# Fitting a minibinder to an HTH cro/C1-type domain

How can a small protein grip a surface that mixes oily side chains, acidic groups and exposed backbone? The target, an HTH cro/C1-type domain-containing protein, presents all three across its helices and an extended stretch near its N-terminus. Nonpolar groups favor burial, while charges and backbone amides need partners to make up for the water they lose.

The structures and outcomes described here come from a structural model and are plausible predictions, not checked by experiment.

Target sequence: MVKVADLPSFDMAESLKTEEDIVMYLNMVLEDNDPAELAHALGVIAKARGMTQIANDAGIGREALYKALRQNSAPRFDTINRVVNAIGLKLTIQAP

Starting minibinder, 83 residues: MRLERFRRKVAERALKQGAANIDESDVEDILRKLPGIERMVAAPVDGRYAIVLTVRDGGEFKHVHLIASRELYERLVRALAAR

Computed backbone of the complex, before any changes:
């Protein structure tokens, strides 16, 4: 009998080595409009790039960044935008 | 196309890390936990499917991986689509 919680962990951060990979991951997550999953995804990326460096570049305290990106969080849009910019990306709007 | 390429890359990396093989009884246990499964990324590898699940568990998101036959993979796809 297998519990989902007992399945081997996959290190998603190891799949996020390039800017292209990060963009694809974020786009995949954004397809579902789930703010909690988005916060988690940004947290994975920030940890992979360095939480302290991302916090400094975003102009947010390290503890405040950790709290904003913790799982089940629904962070404010200005926080999301600052983190995305700190990662080196820019949110844009495109018509379908 | 661009997202499909990324999904395949993730699934292939999961295969290299090793994954739990699942059988019919495992599918029922996985489906019982369905409210916690948020996303599935999968690709065919050597007649089977390498799968990465994003799971919500106790207020945390986790990424786990497994290998399934095509039949079991298709059952998972149908079950997730139906919820």
């Amino acid at each position: 009998m297998v519990k989902v919680a007992d399945l081997p962990s996959f290190d998603m951060a190891e799949s996020l080595k390039t800017e292209e990979d990060i963009v694809m991951y974020l786009n995949m997550v954004l397809e579902d409009n789930d703010p909690a999953e988005l916060a988690h995804a940004l947290g994975v990326i920030a940890k992979a790039r360095g939480m302290t460096q991302i916090a400094n570049d975003a102009g947010i305290g390290r503890e405040a960044l950790y709290k904003a990106l913790r799982q089940n969080s629904a962070p404010r849009f200005d926080t999301i935008n600052r983190v995305v910019n700190a990662i080196g990306l820019k949110l844009t709007i495109q018509a379908p | 196309m661009r997202l499909e390429r990324f999904r395949r890359k993730v699934a292939e990396r999961a295969l290299k890390q090793g994954a739990a093989n699942i059988d019919e009884s495992d599918v029922e246990d996985i489906l019982r936990k369905l409210p916690g499964i948020e996303r599935m990324v999968a690709a065919p590898v050597d007649g089977r499917y390498a799968i990465v699940l994003t799971v919500r568990d106790g207020g945390e998101f986790k990424h786990v991986h497994l290998i399934a036959s095509r039949e079991l993979y298709e059952r998972l796809v149908r079950a997730l689509a139906a919820r």

Each variant is made from, and compared with, the working design, meaning the best one so far. Replacements always refer to the binder.

## 1. What does R7F do beside an acidic residue?

Binder R7, in helix 1, forms a salt bridge with target E31. Phenylalanine here is expected to reduce affinity sharply. The variant has no reliable binding pose, so its contacts are unknown, but an uncharged ring would presumably leave the glutamate without its partner.

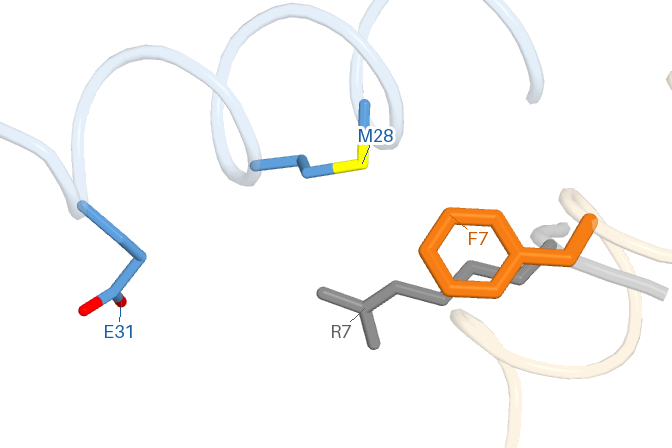
R7F near target M28 and E31, with the old side chain in gray, the new one in orange and target residues in blue. Dashes in these pictures mark polar contacts in a single prediction; the discussion ignores those that don't recur across predictions.

## 2. How does A14F fare next to an aromatic ring?

Binder A14, in helix 1, rests against target F10. The replacement is expected to reduce affinity. No dependable complex emerges, possibly because a phenyl ring is too large for the space beside the target's own.

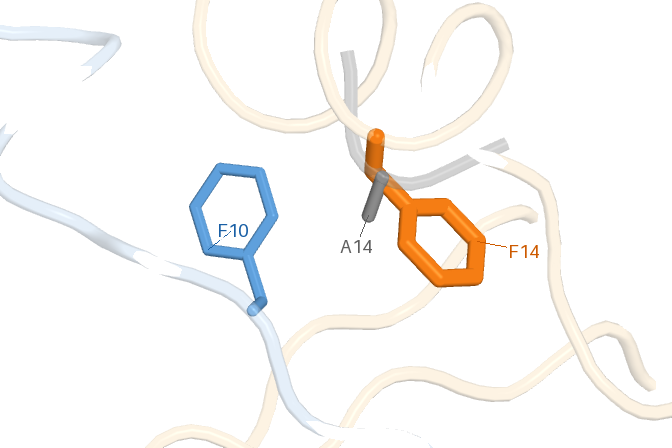
A14F beside target F10.

## 3. What follows from K9Y?

In helix 1, binder K9 pairs its positive charge with target D21. Reduced affinity is expected with tyrosine. The binder's placement becomes uncertain, and the likely cost is the salt bridge, which a neutral phenol cannot reproduce.

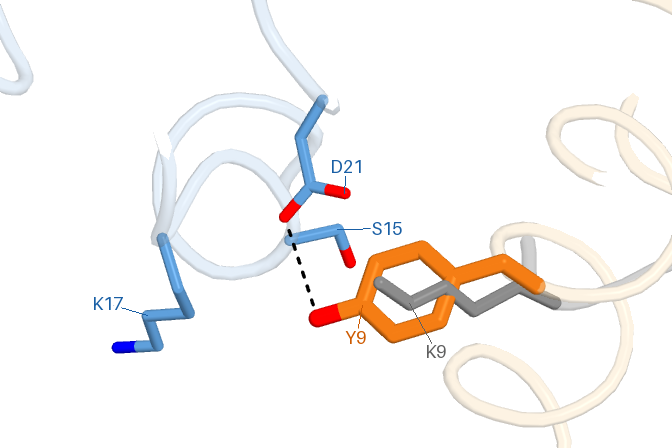
K9Y with target S15, K17 and D21.

## 4. What happens when G59N adds a side chain to a loop?

Binder G59 only grazes target Q71 and N72. Asparagine is expected to reduce affinity greatly. There is no trustworthy pose, and such light contacts do not explain the loss. The loop may need a backbone shape that glycine adopts more easily.

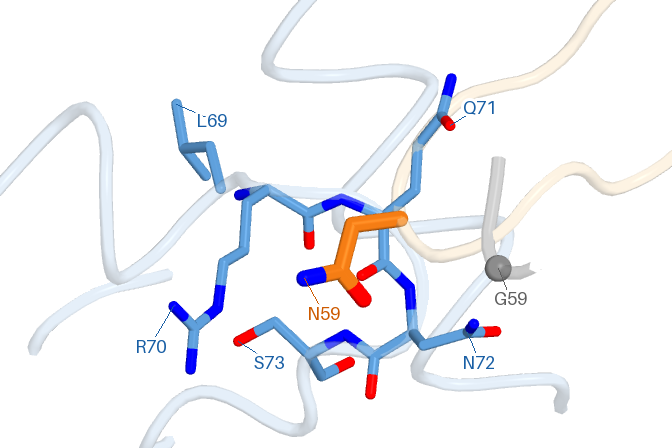
G59N, overlaid on the working design's pose, near target R70, Q71 and N72.

## 5. How does a polar group fare in A14N?

The working design still has A14 against target F10. With asparagine, affinity is expected to stay about the same, and alanine is retained. Binder N14 only brushes the ring, while binder Q17 gains a hydrogen bond to the backbone of target D11. Alongside A14F, this suggests room for a modest side chain but not a bulky one.

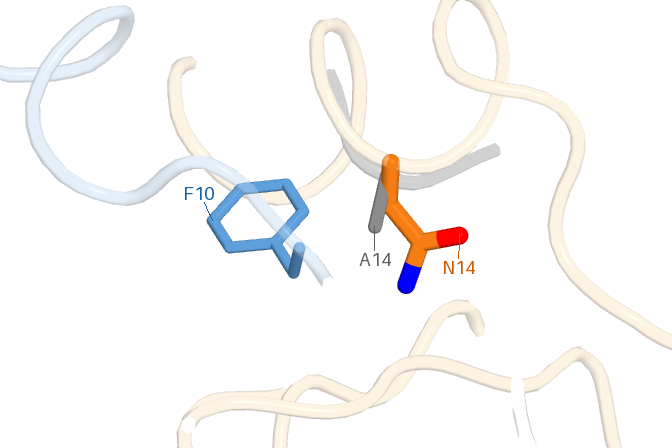
A14N beside target F10.

## 6. What does shortening a side chain with R39A do?

Binder R39, in strand 1, lies against target M28, hydrogen-bonds to its backbone, and forms salt bridges with target D32 and E37. A large reduction in affinity is expected. The variant cannot be placed with confidence, probably because alanine has neither the reach nor the charge to engage this acidic patch.

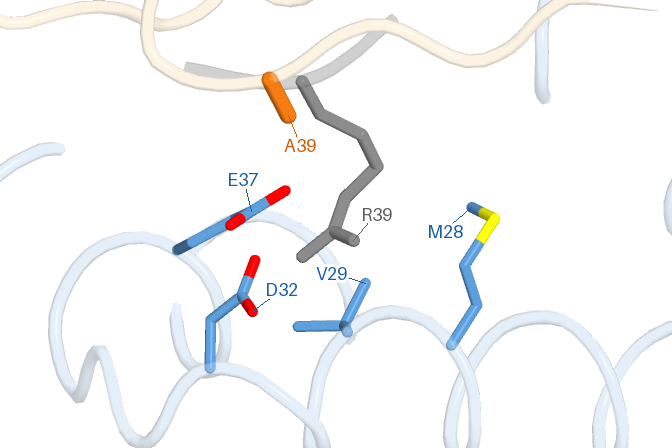
R39A, overlaid on the working design's pose, with target M28, V29, D32 and E37.

## 7. How does L3Y/R5L affect the binder's N-terminal end?

Binder L3, in a loop, touches target M24 and M28, while binder R5, in helix 1, has no lasting target contact. The pair is expected to enhance affinity greatly, and this variant becomes the working design.

Binder Y3 keeps the methionine contacts, extends to target N27 and E31, and hydrogen-bonds to the latter. Elsewhere, binder Q17 gains packing and a backbone hydrogen bond with target D11, while binder R2 leaves target M24. Broader coverage by the ring is a plausible cause, although neither replacement is tested alone.

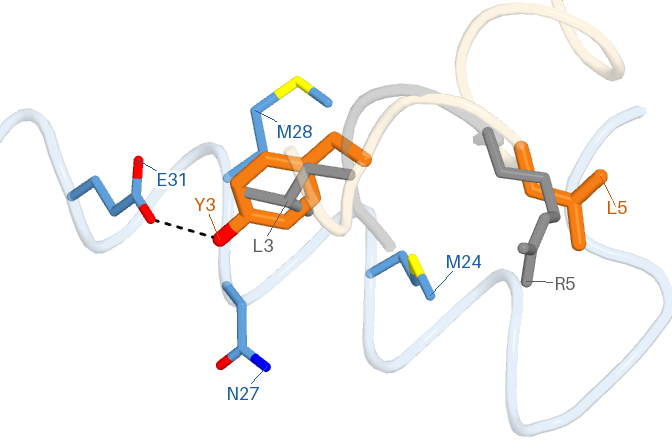
L3Y/R5L with target M24, N27, M28 and E31.

## 8. What comes of combining A19Y/R39A?

Binder A19, in a loop, skims target P8. Binder R39 now lies against target M28 and V29, still pairing with target D32 and E37. The combination is expected to reduce affinity severely. No credible pose results. Since R39A alone has a similar effect, losing arginine is probably explanation enough, and the tyrosine's role is unknown.

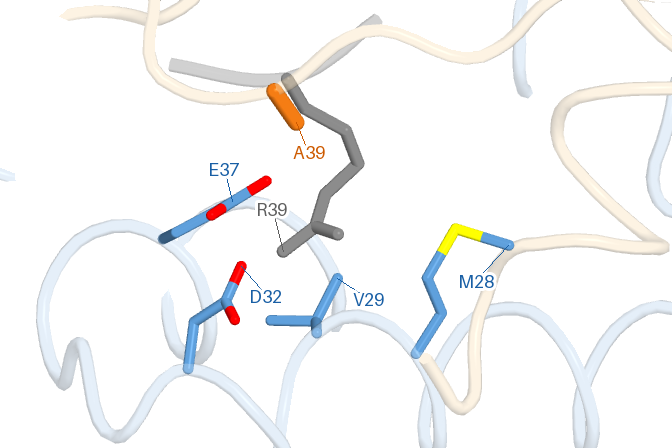
R39A, overlaid on the working design's pose, near target M28, V29, D32 and E37.

## 9. What does Y3F/E60W change?

Binder Y3 offers its hydroxyl to target E31, and binder E60, in strand 3, touches target Q71. Expected affinity is essentially unchanged, so neither replacement is kept.

Binder F3 covers target M24, N27, M28 and E31 without the hydrogen bond. Binder W60 meets target R70 and Q71, and binder R56 gains a hydrogen bond to target N72. The ring at position 3 may matter more than its hydroxyl, unless the new contacts mask a loss.

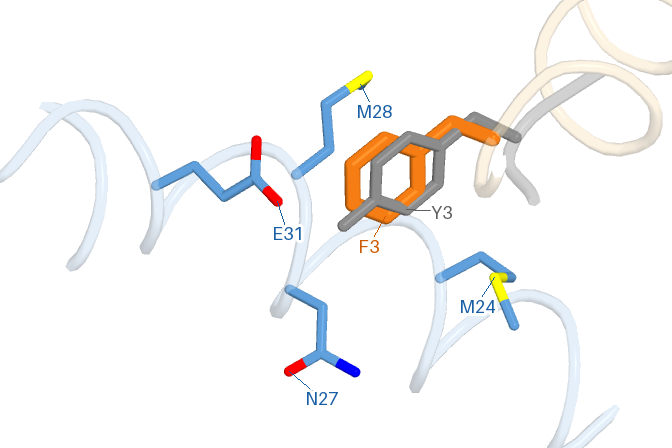
Y3F with target M24, N27, M28 and E31.

## 10. How does helix 1 respond to F6P?

Binder F6 nestles among target L16, D21, M24, Y25 and M28. Proline is expected to reduce affinity by a wide margin. The binding geometry is unresolved. Removing the ring probably empties a largely nonpolar pocket, and proline, lacking a backbone NH, may also disturb the helix.

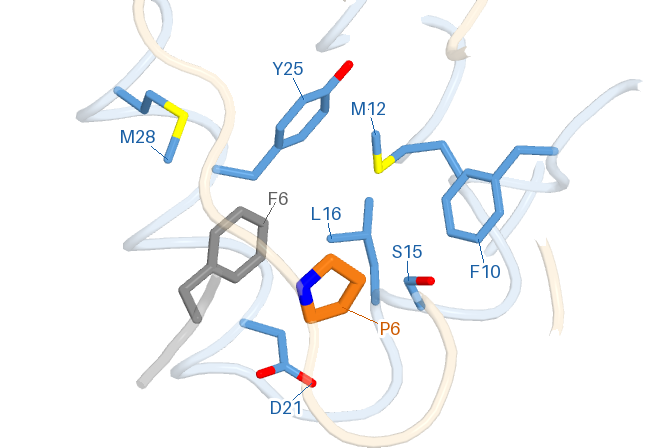
F6P, overlaid on the working design's pose, among target L16, D21, Y25 and M28.

## 11. What does reversing a charge with D26R do?

Binder D26, in helix 2, has only glancing contact with target M1 and V2 in the working design. No appreciable change in affinity is expected, and aspartate stays. Binder R26 brushes target V2, D6 and L7, while binder I30 loses contact with target V4. The position seems too peripheral for its charge to matter much.

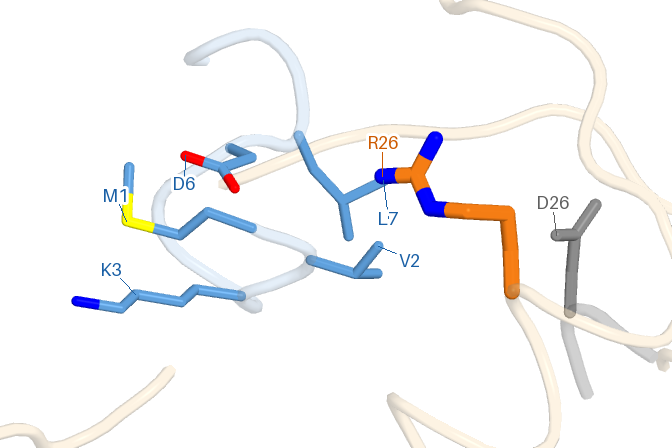
D26R near target M1, V2, D6 and L7.

## 12. What is the effect of F6V/D23H?

Binder F6 occupies the pocket around target M24 and Y25, whereas binder D23, in a loop, has no consistent target partner. Together, the replacements are expected to reduce affinity steeply. No firm pose is found. Valine probably fills too little of the pocket, which would agree with F6P, though D23H may contribute.

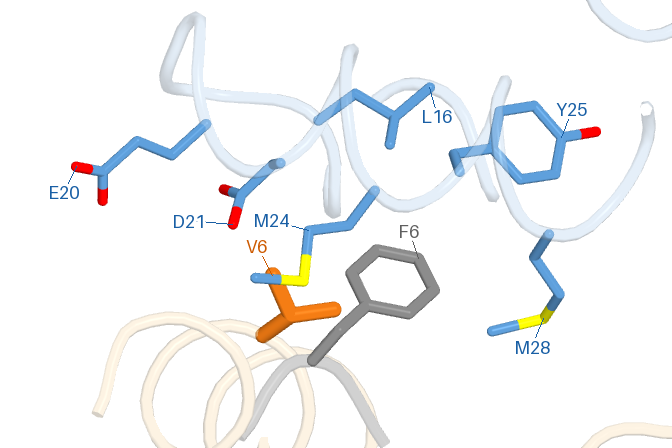
F6V, overlaid on the working design's pose, among target L16, D21, M24, Y25 and M28.

## 13. How do the more nonpolar residues of D29V/H65F fare?

Binder D29, in helix 2, scarcely reaches target V4. Binder H65, in strand 3, pairs backbone to backbone with target P8, lies against target P8 and F10, and hydrogen-bonds to the backbone of target S9. This variant is expected to reduce affinity substantially.

Binder V29 touches target V2, and binder F65 keeps only the backbone pairing. Packing is also lost between binder Q17 and target D11, and between binder I30 and target V4. The larger ring may fit poorly, but the replacements' effects cannot be separated.

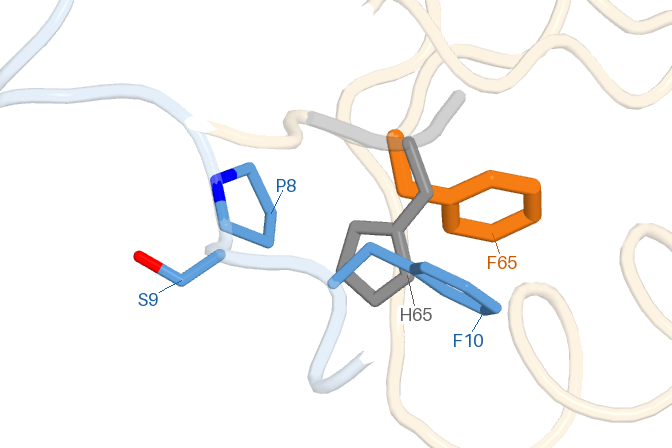
H65F beside target P8, S9 and F10.

## 14. What does the charge reversal R13E do?

Binder R13, in helix 1, lies against target F10 and S15. Glutamate is expected to enhance affinity, and it joins the working design.

Binder E13 touches target F10 and E14, which brings like charges close together. These contacts do not explain the gain. One possibility is that glutamate stabilizes the binder's own helix, which is rich in positive residues.

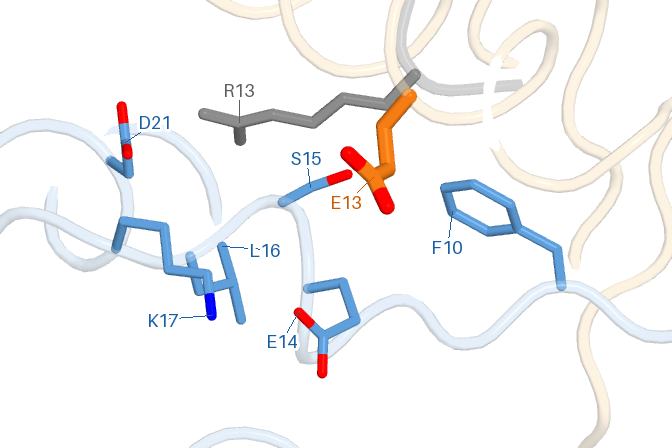
R13E with target F10, E14 and S15.

## 15. How does K33Q act near the target's N-terminus?

Binder K33, in helix 2, rests on target V4. Enhanced affinity is expected, and the replacement is carried forward.

Binder Q33 hydrogen-bonds to the backbone of target V2 and V4 and touches target K3 and V4. Binder D29 shifts from target V4 to M1 and V2, bonding to the latter's backbone, while binder L66 loses target L7. Glutamine's amide can both donate and accept hydrogen bonds, which probably suits exposed backbone better than lysine's donor-only tip.

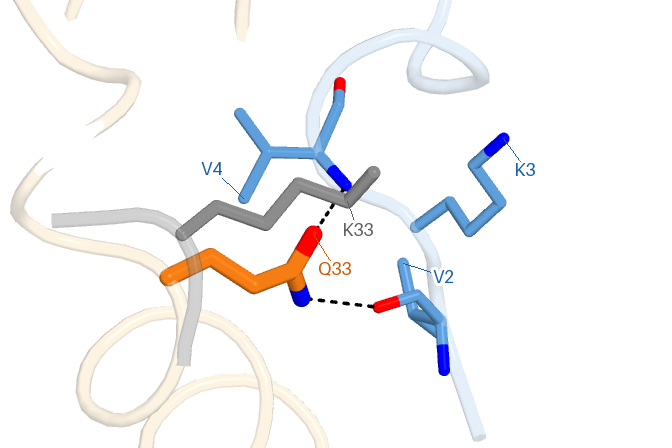
K33Q with target V2, K3 and V4.

## 16. What does H65Y do along the paired strand?

Binder H65 still lies along target P8, S9 and F10. Tyrosine is expected to reduce affinity markedly.

Binder Y65 retains the backbone pairing and the contact with target F10, but loses packing with target P8 and the bond to target S9. Binder E60 and F61 gain contacts with target Q71. As with H65F, a six-membered ring may be too bulky to sit well here.

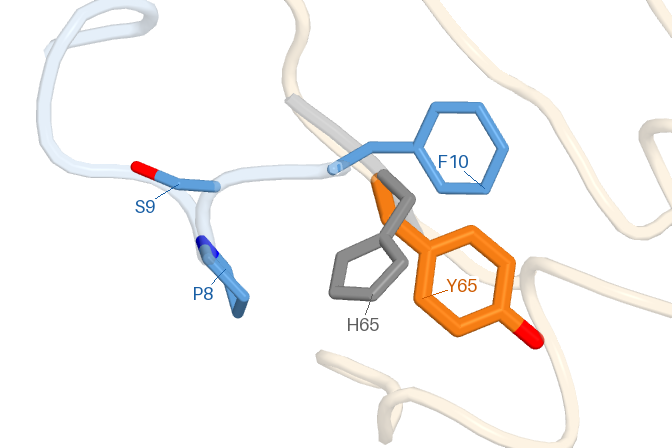
H65Y beside target P8, S9 and F10.

## 17. Where does Q17V/R39H lead?

Binder Q17, in helix 1, touches target F10 and D11 and bonds to the latter's backbone. Binder R39 bridges target D32 and E37 and touches target M28 and V29. The pair is expected to reduce affinity greatly.

Binder V17 keeps only target F10, while binder H39 touches and hydrogen-bonds to target E37 alone. Binder R2 loses a salt bridge with target E31, and binder E13 parts from target E14. Shorter, mostly neutral histidine is probably a poor substitute for arginine, consistent with R39A, though Q17V may share the blame.

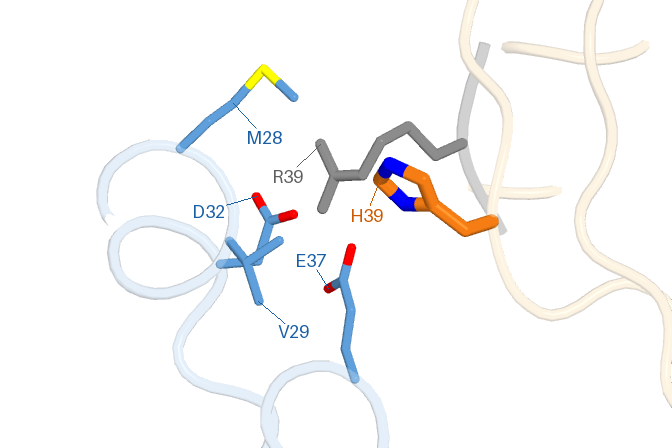
R39H with target M28, V29, D32 and E37.

## 18. What happens when V10S introduces a hydroxyl?

Binder V10, in helix 1, presses against target F10. A steep reduction in affinity is expected.

Binder S10 merely grazes target S15. Binder F6 also loses target L16 and D21, and binder R2 loses its salt bridge with target E31. Valine's nonpolar bulk seems to help seat the helix, so that removing it disturbs neighboring contacts.

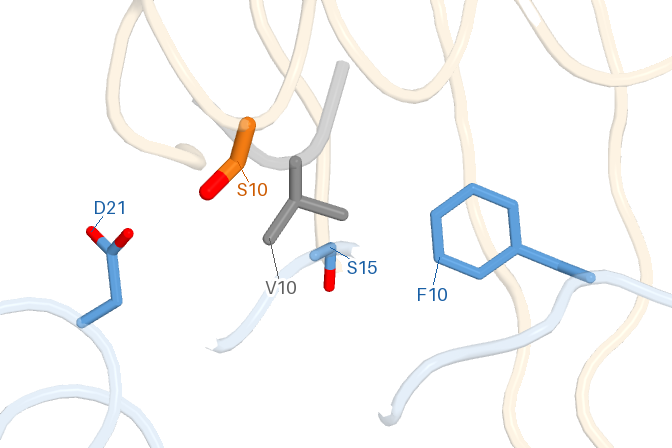
V10S with target F10, S15 and D21.

## 19. What does removing a side chain with H65G do?

Binder H65 contacts target P8, S9 and F10 through its ring and backbone. Glycine is expected to leave affinity roughly where it is, and histidine stays.

Binder G65 preserves the backbone bond to target P8, a residue that binder A20 now touches and binder V64 no longer does. The histidine ring thus appears dispensable, suggesting that phenylalanine and tyrosine suffer more from their bulk than from lost histidine contacts.

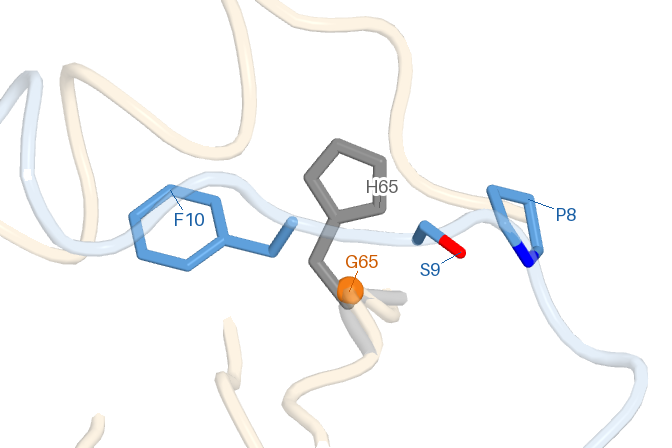
H65G beside target P8, S9 and F10.

## What this target wants from a binder

The best design carries L3Y/R5L/R13E/K33Q, which together are expected to enhance affinity greatly over the start.

Final sequence: MRYELFRRKVAEEALKQGAANIDESDVEDILRQLPGIERMVAAPVDGRYAIVLTVRDGGEFKHVHLIASRELYERLVRALAAR

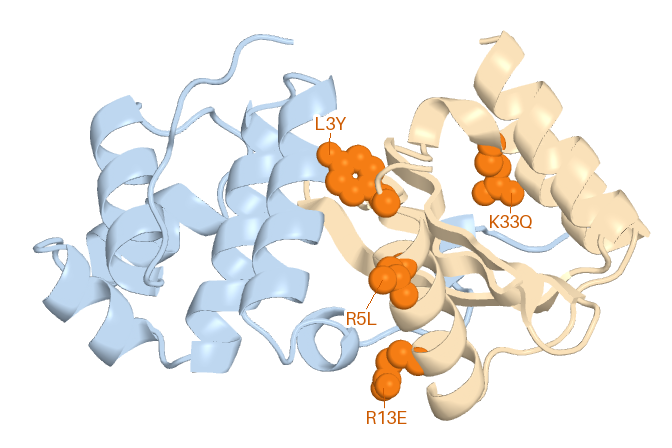
The final complex, with the target in pale blue, the binder in pale orange and the side chains changed by L3Y/R5L/R13E/K33Q as orange spheres.

The predictions favor nonpolar cover for target M24, Y25, M28 and F10. On the binder, that means phenylalanine at 6, valine at 10 and probably an aromatic ring at 3, introduced here together with leucine at 5.

They also favor positive charges placed opposite particular acids: binder R7 by target E31 in the starting pose, binder K9 by target D21, and binder R39 between target D32 and E37. Positive charge is not preferred everywhere, since glutamate does better at binder position 13, for unclear reasons. Exposed target backbone is met by the amides of binder Q17 and Q33 and by strand pairing through binder positions 63 and 65.

The predictions argue against shrinking the binder's side chains at 6, 10 or 39, trading the charges at 7 or 9 for aromatics, putting large rings at 14 or 65, and replacing the loop glycine at 59 with asparagine.